# Recognition of PqqD by a Single-Domain Antibody: A Case Study in Side-Chain Substitution

The target was coenzyme PQQ synthesis protein D (PqqD) from *Couchioplanes caeruleus*, a small protein that binds the precursor peptide in the biosynthesis of the cofactor PQQ. The structures described here were computed, and the binding effects, however plausible, are likewise predictions and not measurements.

Target sequence: MYPTSVPTALLDVRVRRIGGDFLLSRADRSYSLSDSAAFIWQQIDGRRDATEIAHRLAAEYEVATDAALADTLGVLHELTGLGLLGHAETQTGTGA

The site combined two surfaces of the target: the strand Ser30 to Leu33, with its exposed backbone, and a helix presenting Val75, Glu78, Leu79 and Leu82. It therefore offered greasy patches, backbone hydrogen-bonding groups and an acidic side chain.

The binder was a nanobody, numbered here sequentially along its chain.

Starting binder sequence: EVQLVESGGGLVQAGGSLRLSCAASGFTVSNQDATWYRQAPGKEREWVAAILGDGSIKYADSVKGRFTISRDNSKNTVYLQMNSLKPEDTAVYYCNVLVPYGTHISIGYWGQGTQVTVSS

Here is the predicted structure of the unmutated complex.
Amino acid sequence: MYPTSVPTALLDVRVRRIGGDFLLSRADRSYSLSDSAAFIWQQIDGRRDATEIAHRLAAEYEVATDAALADTLGVLHELTGLGLLGHAETQTGTGA
Amino acid sequence: EVQLVESGGGLVQAGGSLRLSCAASGFTVSNQDATWYRQAPGKEREWVAAILGDGSIKYADSVKGRFTISRDNSKNTVYLQMNSLKPEDTAVYYCNVLVPYGTHISIGYWGQGTQVTVSS
Repeated sequence: MYPTSVPTALLDVRVRRIGGDFLLSRADRSYSLSDSAAFIWQQIDGRRDATEIAHRLAAEYEVATDAALADTLGVLHELTGLGLLGHAETQTGTGA
Repeated sequence: EVQLVESGGGLVQAGGSLRLSCAASGFTVSNQDATWYRQAPGKEREWVAAILGDGSIKYADSVKGRFTISRDNSKNTVYLQMNSLKPEDTAVYYCNVLVPYGTHISIGYWGQGTQVTVSS
């Protein structure tokens, strides 16, 4: 995952909230997200890149942009490794 | 290999009791969030009781005062003691344990489910 990567959520991922916990479900598996990871998940729309998501995280939690970007990339890395995101690569795109 | 094995289900009359067990292998449950869910025929799976990694315990309103969740770390097992059972408690009961994947996300593992049937 790169700052210019555009993540997309898989359509068969369901969101649940139990006891204040944010859970994703896919294929009878559940995944519990930290508060910041849940926020990042909710920003994924197939149009925002990781930098745009990080700016939203930084504004929401009032933290430095570089820290928000590192956290965003870490969350996107974990989501990718769990097979919860579609693979979209923007580093080899139009206009470069 | 991570595995959860549920046991203790069965047929009981209303007012009766059952004790469900969820035995874990491949990881320890001592610091993990463990949750019991149930699914009745024709209904969505619903949350029942949880024991969190820090030891705190939560119950769904429908089971408060009747069900007790506990953990025995020496046996790597989570229990659900069900008292004063009602026909509406009839369901397949599932154990779920959250195992850390990384800093931000944990994976929930499920047992096979155990049938509880409460006759009137």

Its third loop (CDR3) dominated the modelled interface. Ile105 sat among the target's Tyr31, Leu33, Glu78, Leu79 and Leu82, while His104, Ser106 and Gly108 paired backbone to backbone with the target's Ser34, Ser32 and Ser30. At the periphery, the side chain of Lys58 hydrogen-bonded to the backbone of the target's Gly19, and the binder's Asp33 lay near the target's Asp21, a pairing of like charges.

## Ile107Asn

The first candidate replaced Ile107, a CDR3 residue in contact with the target's Tyr31 and Leu82, with asparagine. Provided Ile107Asn was present, the binder's hold on the target was predicted to stay about the same, so the starting design remained the running best. Asn107 kept Tyr31 but lost Leu82. Nearby, Tyr101 gained Gly81 and His104 gained Gly74, which may have offset the loss of a greasy contact.

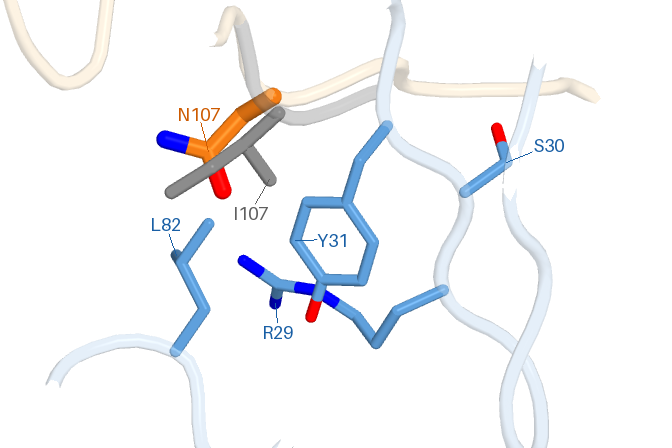
Close-up of Ile107Asn, with the old side chain in gray, the new one in orange and the target's Arg29, Ser30, Tyr31 and Leu82 in blue. These views use one predicted model apiece and draw its polar contacts as dashes; the text follows the consensus of the predictions, so the two can differ.

## Ile105Phe

Ile105, at the center of CDR3, touched the target's Tyr31, Leu33, Glu78, Leu79 and Leu82, and its backbone hydrogen-bonded to Glu78. This candidate put phenylalanine there. The Ile105Phe variant was predicted to engage the target far less strongly than the running best did, and it was not carried forward. The model gave no reliable placement of the loop, so no new contacts could be read. The larger, flat ring was possibly too big for a space that isoleucine filled.

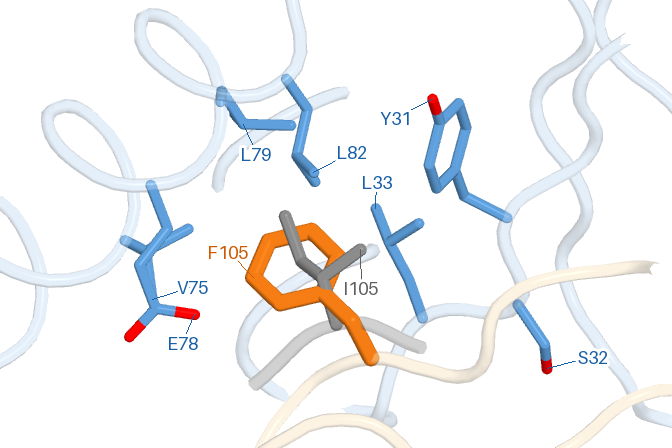
Close-up of Ile105Phe beside the target's Tyr31, Leu33, Glu78, Leu79 and Leu82.

## Tyr101Thr, Ser106Thr and Ile107Val

Three CDR3 substitutions came together. Tyr101 had lain against the target's Glu78 and Leu82, Ser106 had paired through its backbone with Ser32, and Ile107 had touched Tyr31 and Leu82. The binder bearing all three was predicted to engage the target far less tightly than the running best, which stayed unchanged. Again the binding pose was too uncertain to interpret, and the blame could not be divided among the three. Loss of the large Tyr101 ring was one plausible contributor.

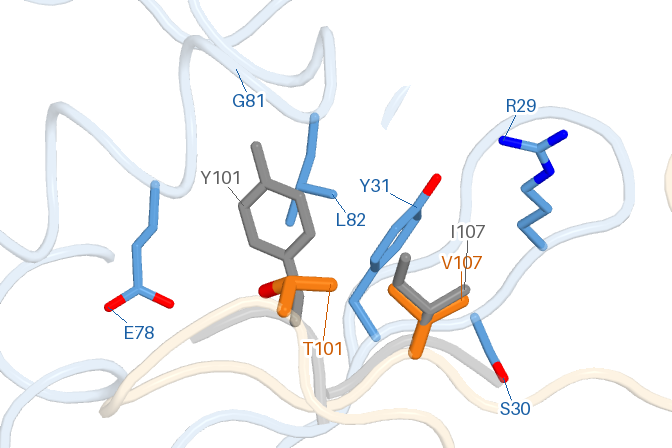
Close-up of Tyr101Thr and Ile107Val near the target's Tyr31, Glu78, Gly81 and Leu82.

## His104Tyr

His104 paired through its backbone with the target's Ser34, made a second backbone hydrogen bond to Glu78, and rested its ring on Val75 and Glu78. Provided His104Tyr was present, the binder's hold on the target was predicted to tighten, and the substitution was carried forward. Tyr104 kept all of these contacts, reached Asp71 and Gly74 as well, and hydrogen-bonded to Asp71. The likely reason was that tyrosine joined a broad aromatic face to a hydroxyl group able to pair with an acid.

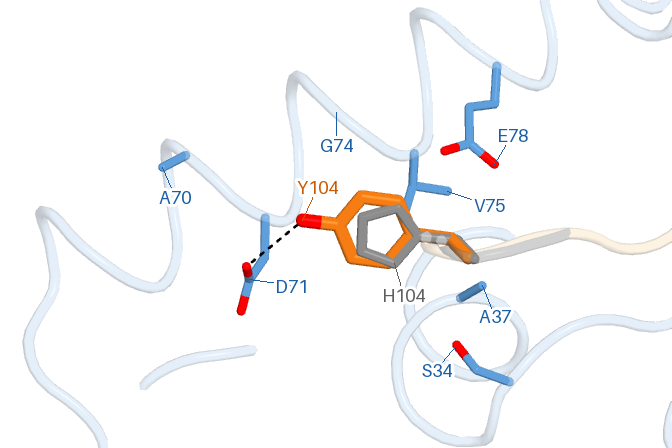
Close-up of His104Tyr beside the target's Asp71, Gly74, Val75 and Glu78.

## Leu98Phe

Leu98, at the start of CDR3, touched only the target's Ser32. Phenylalanine was placed there, on the background carrying Tyr104. The Leu98Phe variant was predicted to engage the target about as strongly as the running best did, and it was set aside. Phe98 spread over Leu23, Ser30, Tyr31 and Ser32, but contacts shifted elsewhere: the binder's Tyr37 lost Ile18 and Trp110 lost its hydrogen bond to Ser30. The gain in aromatic contact was perhaps cancelled by these losses.

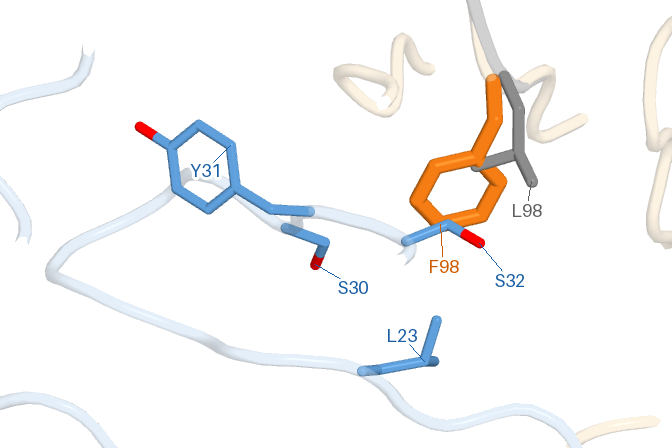
Close-up of Leu98Phe with the target's Leu23, Ser30, Tyr31 and Ser32.

## Gly108Tyr

Gly108, late in CDR3, had no side chain and met the target only through backbone pairing with Ser30. The binder bearing Gly108Tyr was predicted to engage the target about as tightly as the running best, which was retained. The pairing survived, and the new ring covered Leu23, Ser30, Tyr31 and Ser32. Meanwhile the framework residues Tyr37 and Trp47 lost contacts with Ile18 and Gly19, a possible counterweight.

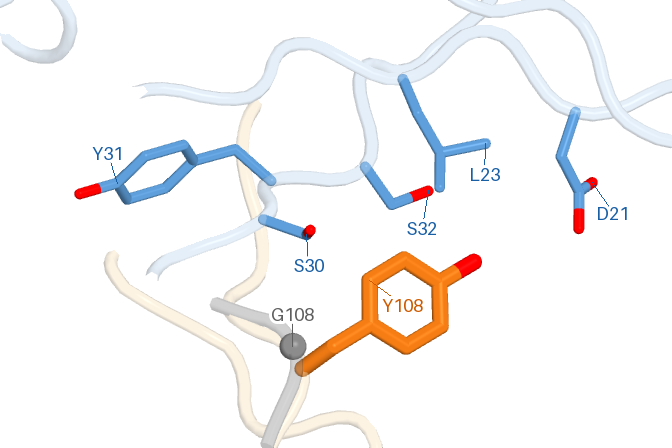
Close-up of Gly108Tyr with the target's Leu23, Ser30, Tyr31 and Ser32.

## Ser106Leu

Ser106 contributed its backbone pairing with the target's Ser32, its small side chain making no listed contact. Provided Ser106Leu was present, the binder's hold on the target was predicted to loosen, and serine was kept. The backbone pairing persisted, but the leucine side chain found no partner of its own, and Trp47 lost Gly19. Added greasy bulk without a matching surface probably brought a cost and no return.

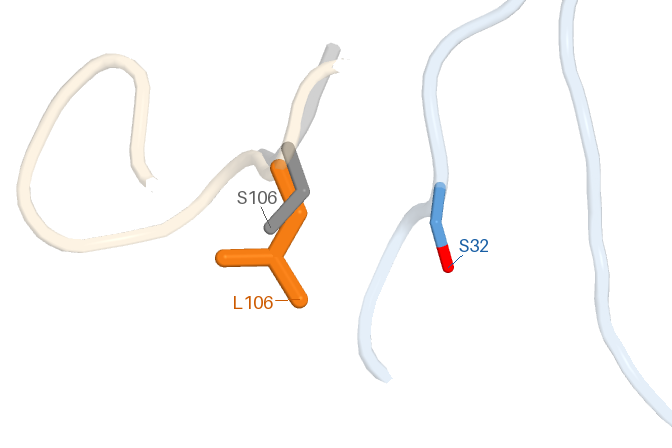
Close-up of Ser106Leu beside the target's Ser32.

## Ser30Arg, Leu98Phe and Gly108Glu

This candidate changed Ser30 in CDR1, which had no steady contact with the target, together with Leu98, resting on the target's Ser32, and Gly108, paired through its backbone with the target's Ser30. The variant with all three was predicted to engage the target more strongly than the running best did, and all three were carried forward. Phe98 touched Leu23 and Ser32. Glu108 kept the backbone pairing and added a hydrogen bond and packing to Ser30, a polar match. Arg30 made no steady contact. The benefit belonged to the set, since Leu98Phe alone had been neutral.

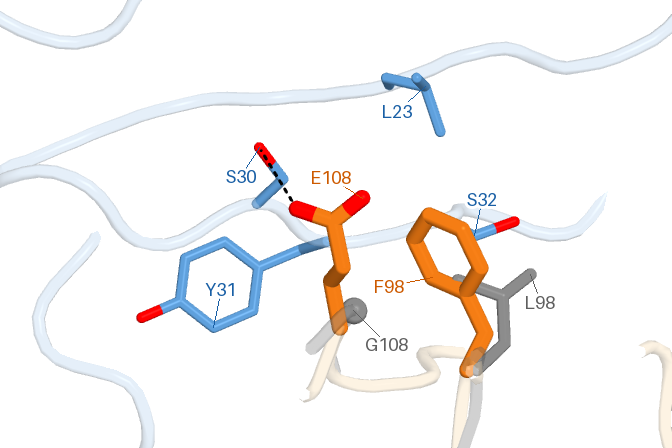
Close-up of Leu98Phe and Gly108Glu beside the target's Leu23, Ser30, Tyr31 and Ser32.

## Phe98Leu, Tyr104His and Glu108Gly

Here three positions returned to their starting residues while Arg30 stayed. Phe98 had touched the target's Leu23 and Ser32, Tyr104 had bonded to Asp71, and Glu108 had engaged Ser30. The binder bearing these reversions was predicted to engage the target less tightly than the running best, which stood. Leu98 lost Leu23, His104 lost Asp71, and Gly108 kept only backbone bonds to Ser30. Tyr37 regained Ile18, evidently without full compensation. The shares of the three could not be separated.

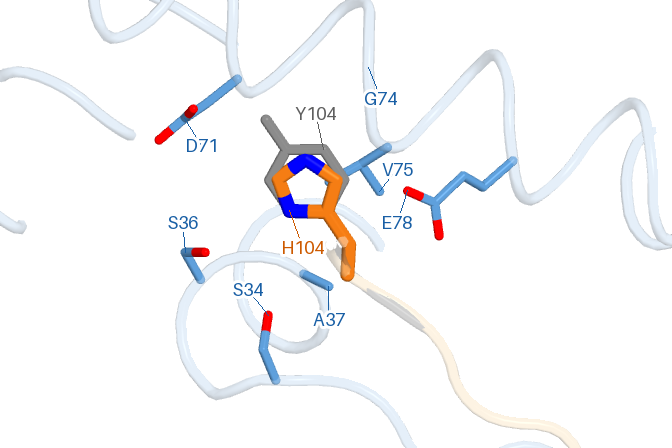
Close-up of Tyr104His near the target's Ser34, Asp71, Gly74, Val75 and Glu78.

## Ile57Thr

Ile57, in CDR2, made no steady contact with the target. Provided Ile57Thr was present, the binder's hold on the target was predicted to tighten, and threonine was carried forward. Thr57 made no steady contact either, so the interface did not explain the improvement.

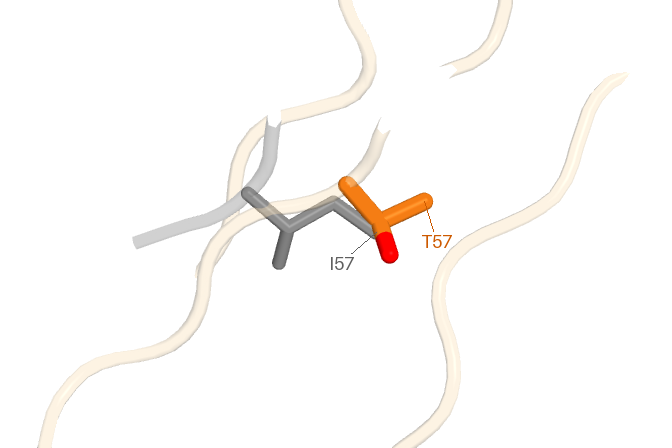
Close-up of Ile57Thr, with no target residue near enough to be drawn.

## Tyr104Leu

Tyr104 now held the target's Asp71, Gly74, Val75 and Glu78, besides its backbone bonds to Ser34 and Glu78. The Tyr104Leu variant was predicted to engage the target far less strongly than the running best did, and tyrosine was kept. Leu104 retained Val75 and the Ser34 pairing but lost Asp71, Gly74 and Glu78. Ile105 also lost Tyr31 and its backbone bond to Glu78. Leucine had neither the ring nor the hydroxyl, which probably accounted for much of the damage.

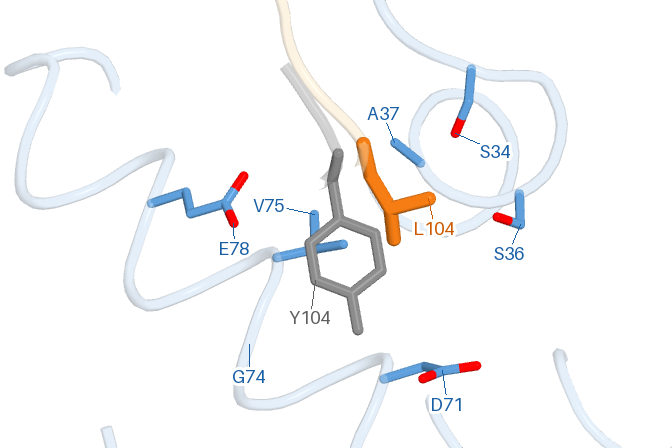
Close-up of Tyr104Leu near the target's Ser34, Asp71, Gly74, Val75 and Glu78.

## Thr103Asp

Thr103 met the target through a hydrogen bond from its backbone to Glu78. The binder bearing Thr103Asp was predicted to engage the target about as tightly as the running best, which was left unchanged. The bond remained. Because it came from the backbone, the side chain could probably change without breaking it, even to an acid near another acid.

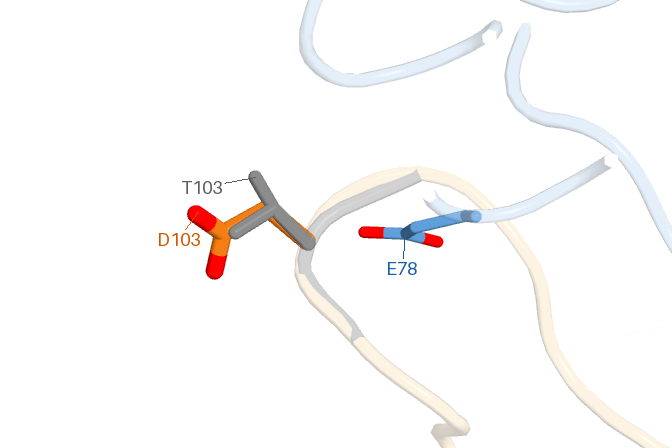
Close-up of Thr103Asp beside the target's Glu78.

## Tyr101Ile

Tyr101 lay across the target's Glu78, Gly81 and Leu82. Provided Tyr101Ile was present, the binder's hold on the target was predicted to loosen, and tyrosine stayed. Ile101 kept only Leu82. The smaller side chain was still greasy but probably could not cover the same stretch of helix.

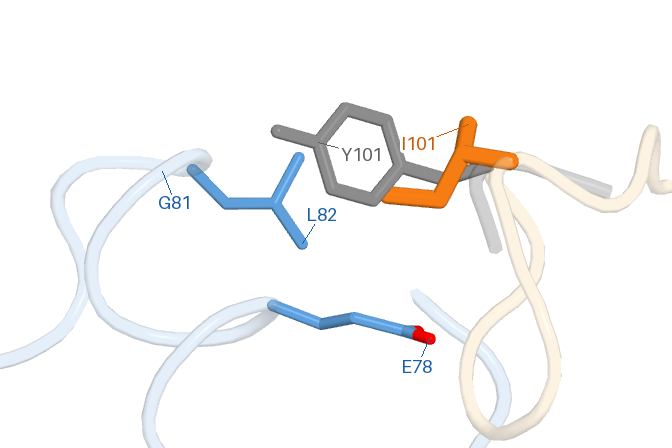
Close-up of Tyr101Ile beside the target's Glu78, Gly81 and Leu82.

## Gly102Asn

Gly102 came only marginally near the target's Glu78. The Gly102Asn variant was predicted to engage the target less strongly than the running best did, and glycine was retained. Asn102 gained nothing itself, while its neighbors suffered: Tyr101 lost Glu78, Thr103 lost its backbone bond to Glu78, and Tyr104 lost Gly74. A side chain here may have disturbed the loop's shape, since glycine is unusually flexible.

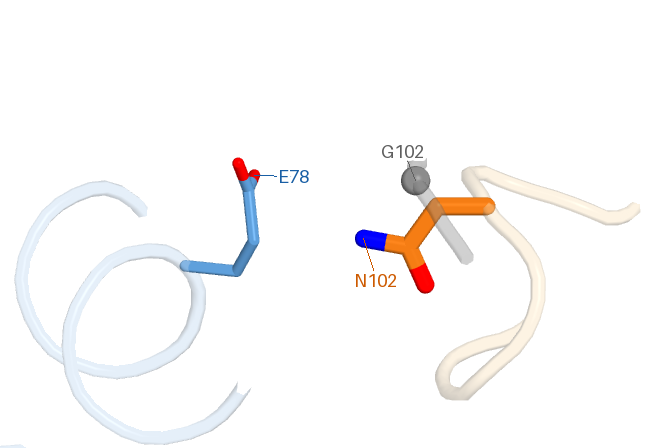
Close-up of Gly102Asn beside the target's Glu78.

## Tyr101Lys, Ser106His and Ile107Leu

Tyr101 covered the target's Glu78, Gly81 and Leu82, Ser106 paired through its backbone with Ser32, and Ile107 touched Tyr31 and Leu82. All three were replaced at once. The binder bearing them was predicted to engage the target far less tightly than the running best, which survived intact. No dependable pose emerged, so the contacts could not assign the fault. Lysine's charge might have suited Glu78, but any such attraction did not rescue the set.

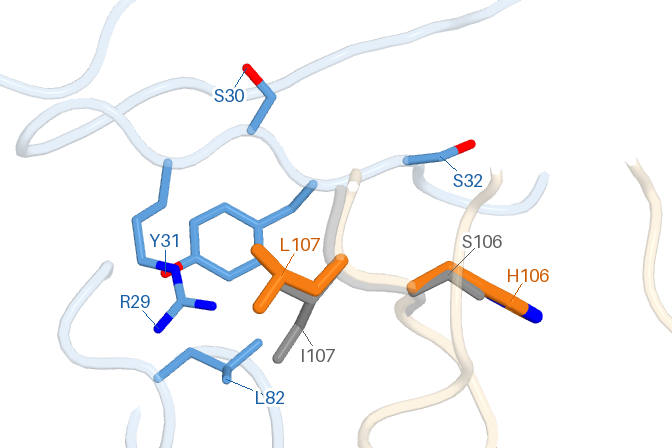
Close-up of Ser106His and Ile107Leu near the target's Ser30, Tyr31, Ser32 and Leu82.

## Thr103Pro, Ile105Val and Ser106Ala

Thr103 supplied a backbone bond to the target's Glu78, Ile105 filled the central greasy patch, and Ser106 paired with Ser32. Provided all three substitutions were present, the binder's hold on the target was predicted to remain about the same, and none was adopted. Pro103 lost its bond, and Val105 lost Glu78 and Leu79 as packing partners but kept Tyr31, Leu33, Leu82 and its backbone bond. Ala106 kept its pairing. Valine's similar shape and greasiness probably preserved the core, though opposing effects within the set could not be excluded.

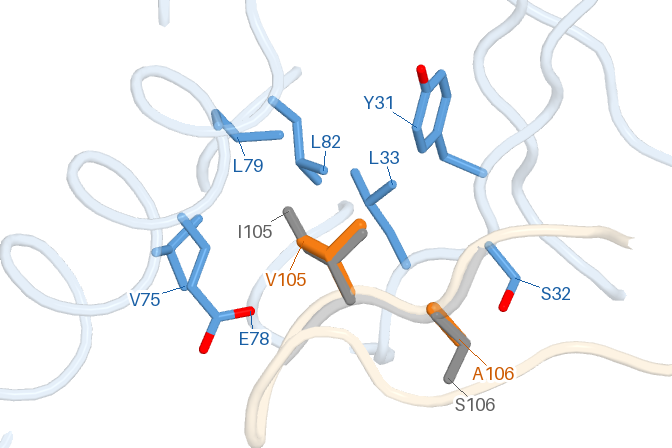
Close-up of Ile105Val and Ser106Ala near the target's Tyr31, Ser32, Leu33, Leu79 and Leu82.

## Phe98Leu

Phe98 touched the target's Leu23 and Ser32. This candidate restored leucine there alone. The Phe98Leu variant was predicted to engage the target far less strongly than the running best did, and phenylalanine stayed. Leu98 lost Leu23, Ile105 lost Tyr31, and Glu108 lost its side-chain bond to Ser30. The same exchange had been neutral before Arg30, Glu108 and Thr57 were present, so the ring's value appeared to depend on its surroundings.

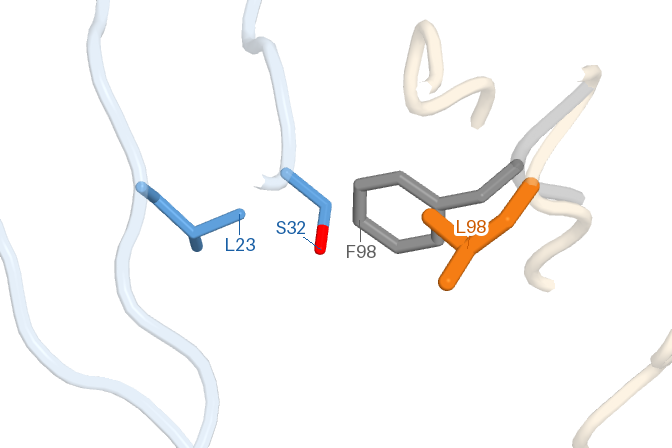
Close-up of Phe98Leu beside the target's Leu23 and Ser32.

## Tyr104Lys, Ser106Asn and Tyr109Ser

Tyr104 gripped the target's Asp71, Gly74, Val75 and Glu78, Ser106 paired with Ser32, and Tyr109 hydrogen-bonded to Arg29. The binder bearing all three substitutions was predicted to engage the target far less tightly than the running best, which was kept. Lys104 retained Val75 but made no contact with Asp71 despite its opposite charge. Asn106 added a bond to Ser32, and Ser109 lost Arg29. The loss of the Tyr104 ring probably contributed, but the set hid each share.

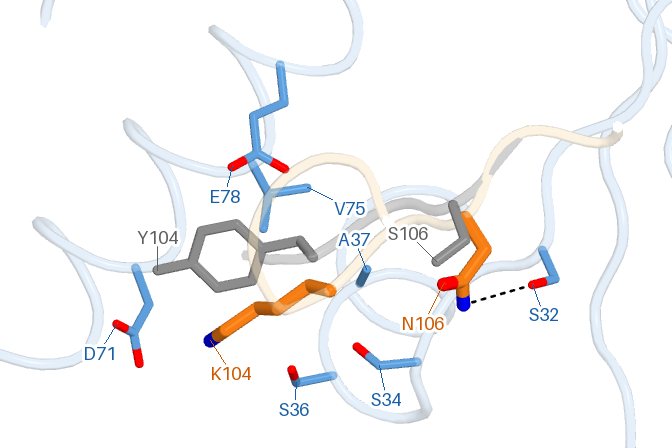
Close-up of Tyr104Lys and Ser106Asn near the target's Ser32, Ser34, Asp71, Val75 and Glu78.

## Phe98Asn

Phe98 was again the site of change, its ring against the target's Leu23 and Ser32. Provided Phe98Asn was present, the binder's hold on the target was predicted to loosen greatly, and phenylalanine was retained. Asn98 hydrogen-bonded to Ser32 but lost Leu23. Glu108 shifted toward Leu23 and Tyr31, losing its bond to Ser30. A polar side chain was probably a poor substitute for a ring beside leucine.

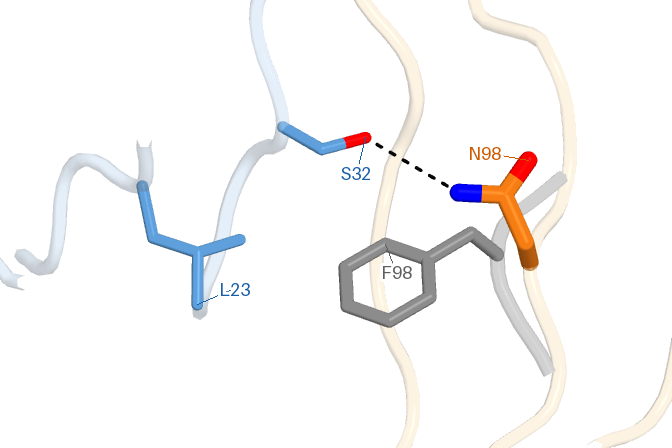
Close-up of Phe98Asn beside the target's Leu23 and Ser32.

## The Resulting Design

The overall best design carried Ser30Arg, Ile57Thr, Leu98Phe, His104Tyr and Gly108Glu. It was predicted to bind far more strongly than the starting design, with a confidently modelled interface.

Final binder sequence: EVQLVESGGGLVQAGGSLRLSCAASGFTVRNQDATWYRQAPGKEREWVAAILGDGSTKYADSVKGRFTISRDNSKNTVYLQMNSLKPEDTAVYYCNVFVPYGTYISIEYWGQGTQVTVSS

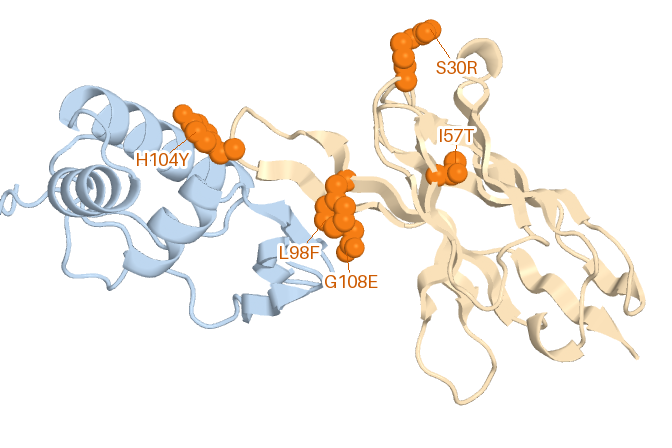
The whole final complex, with the target in pale blue, the binder in pale orange and the side chains that differ from the start as orange spheres.

## What This Target Wants from a Binder

The predictions favored a CDR3 that paired its backbone with the target's strand while setting aromatic and greasy side chains against the strand and helix. Position 104 gave the clearest lesson: tyrosine, with both ring and hydroxyl, outdid histidine and leucine, and lysine appeared only in a failing set. Position 101 also favored tyrosine, which spanned more of the helix than isoleucine.

Position 105 favored a compact, branched greasy residue. Isoleucine served well, valine was tolerated within a set, and phenylalanine was strongly disfavored. Position 98 favored phenylalanine in the final setting, although its advantage over leucine was absent in an earlier one. Glutamate at 108 suited the target's Ser30, but its separate contribution was never isolated.

Glycine was preferred to asparagine at 102, and a small residue to leucine at 106. Position 103 was forgiving, since aspartate was neutral. Position 107 tolerated asparagine in the starting design, and its other replacements came only in failing sets. Threonine at 57 was favored for reasons the contacts did not reveal, and the role of Arg30 remained open.

The predictions advised against oversized rings in the central pocket, bulk without a partner at 106, and the loss of aromatic rings at 98, 101 and 104. They also cautioned against trusting a single new hydrogen bond or an opposite charge to replace lost packing.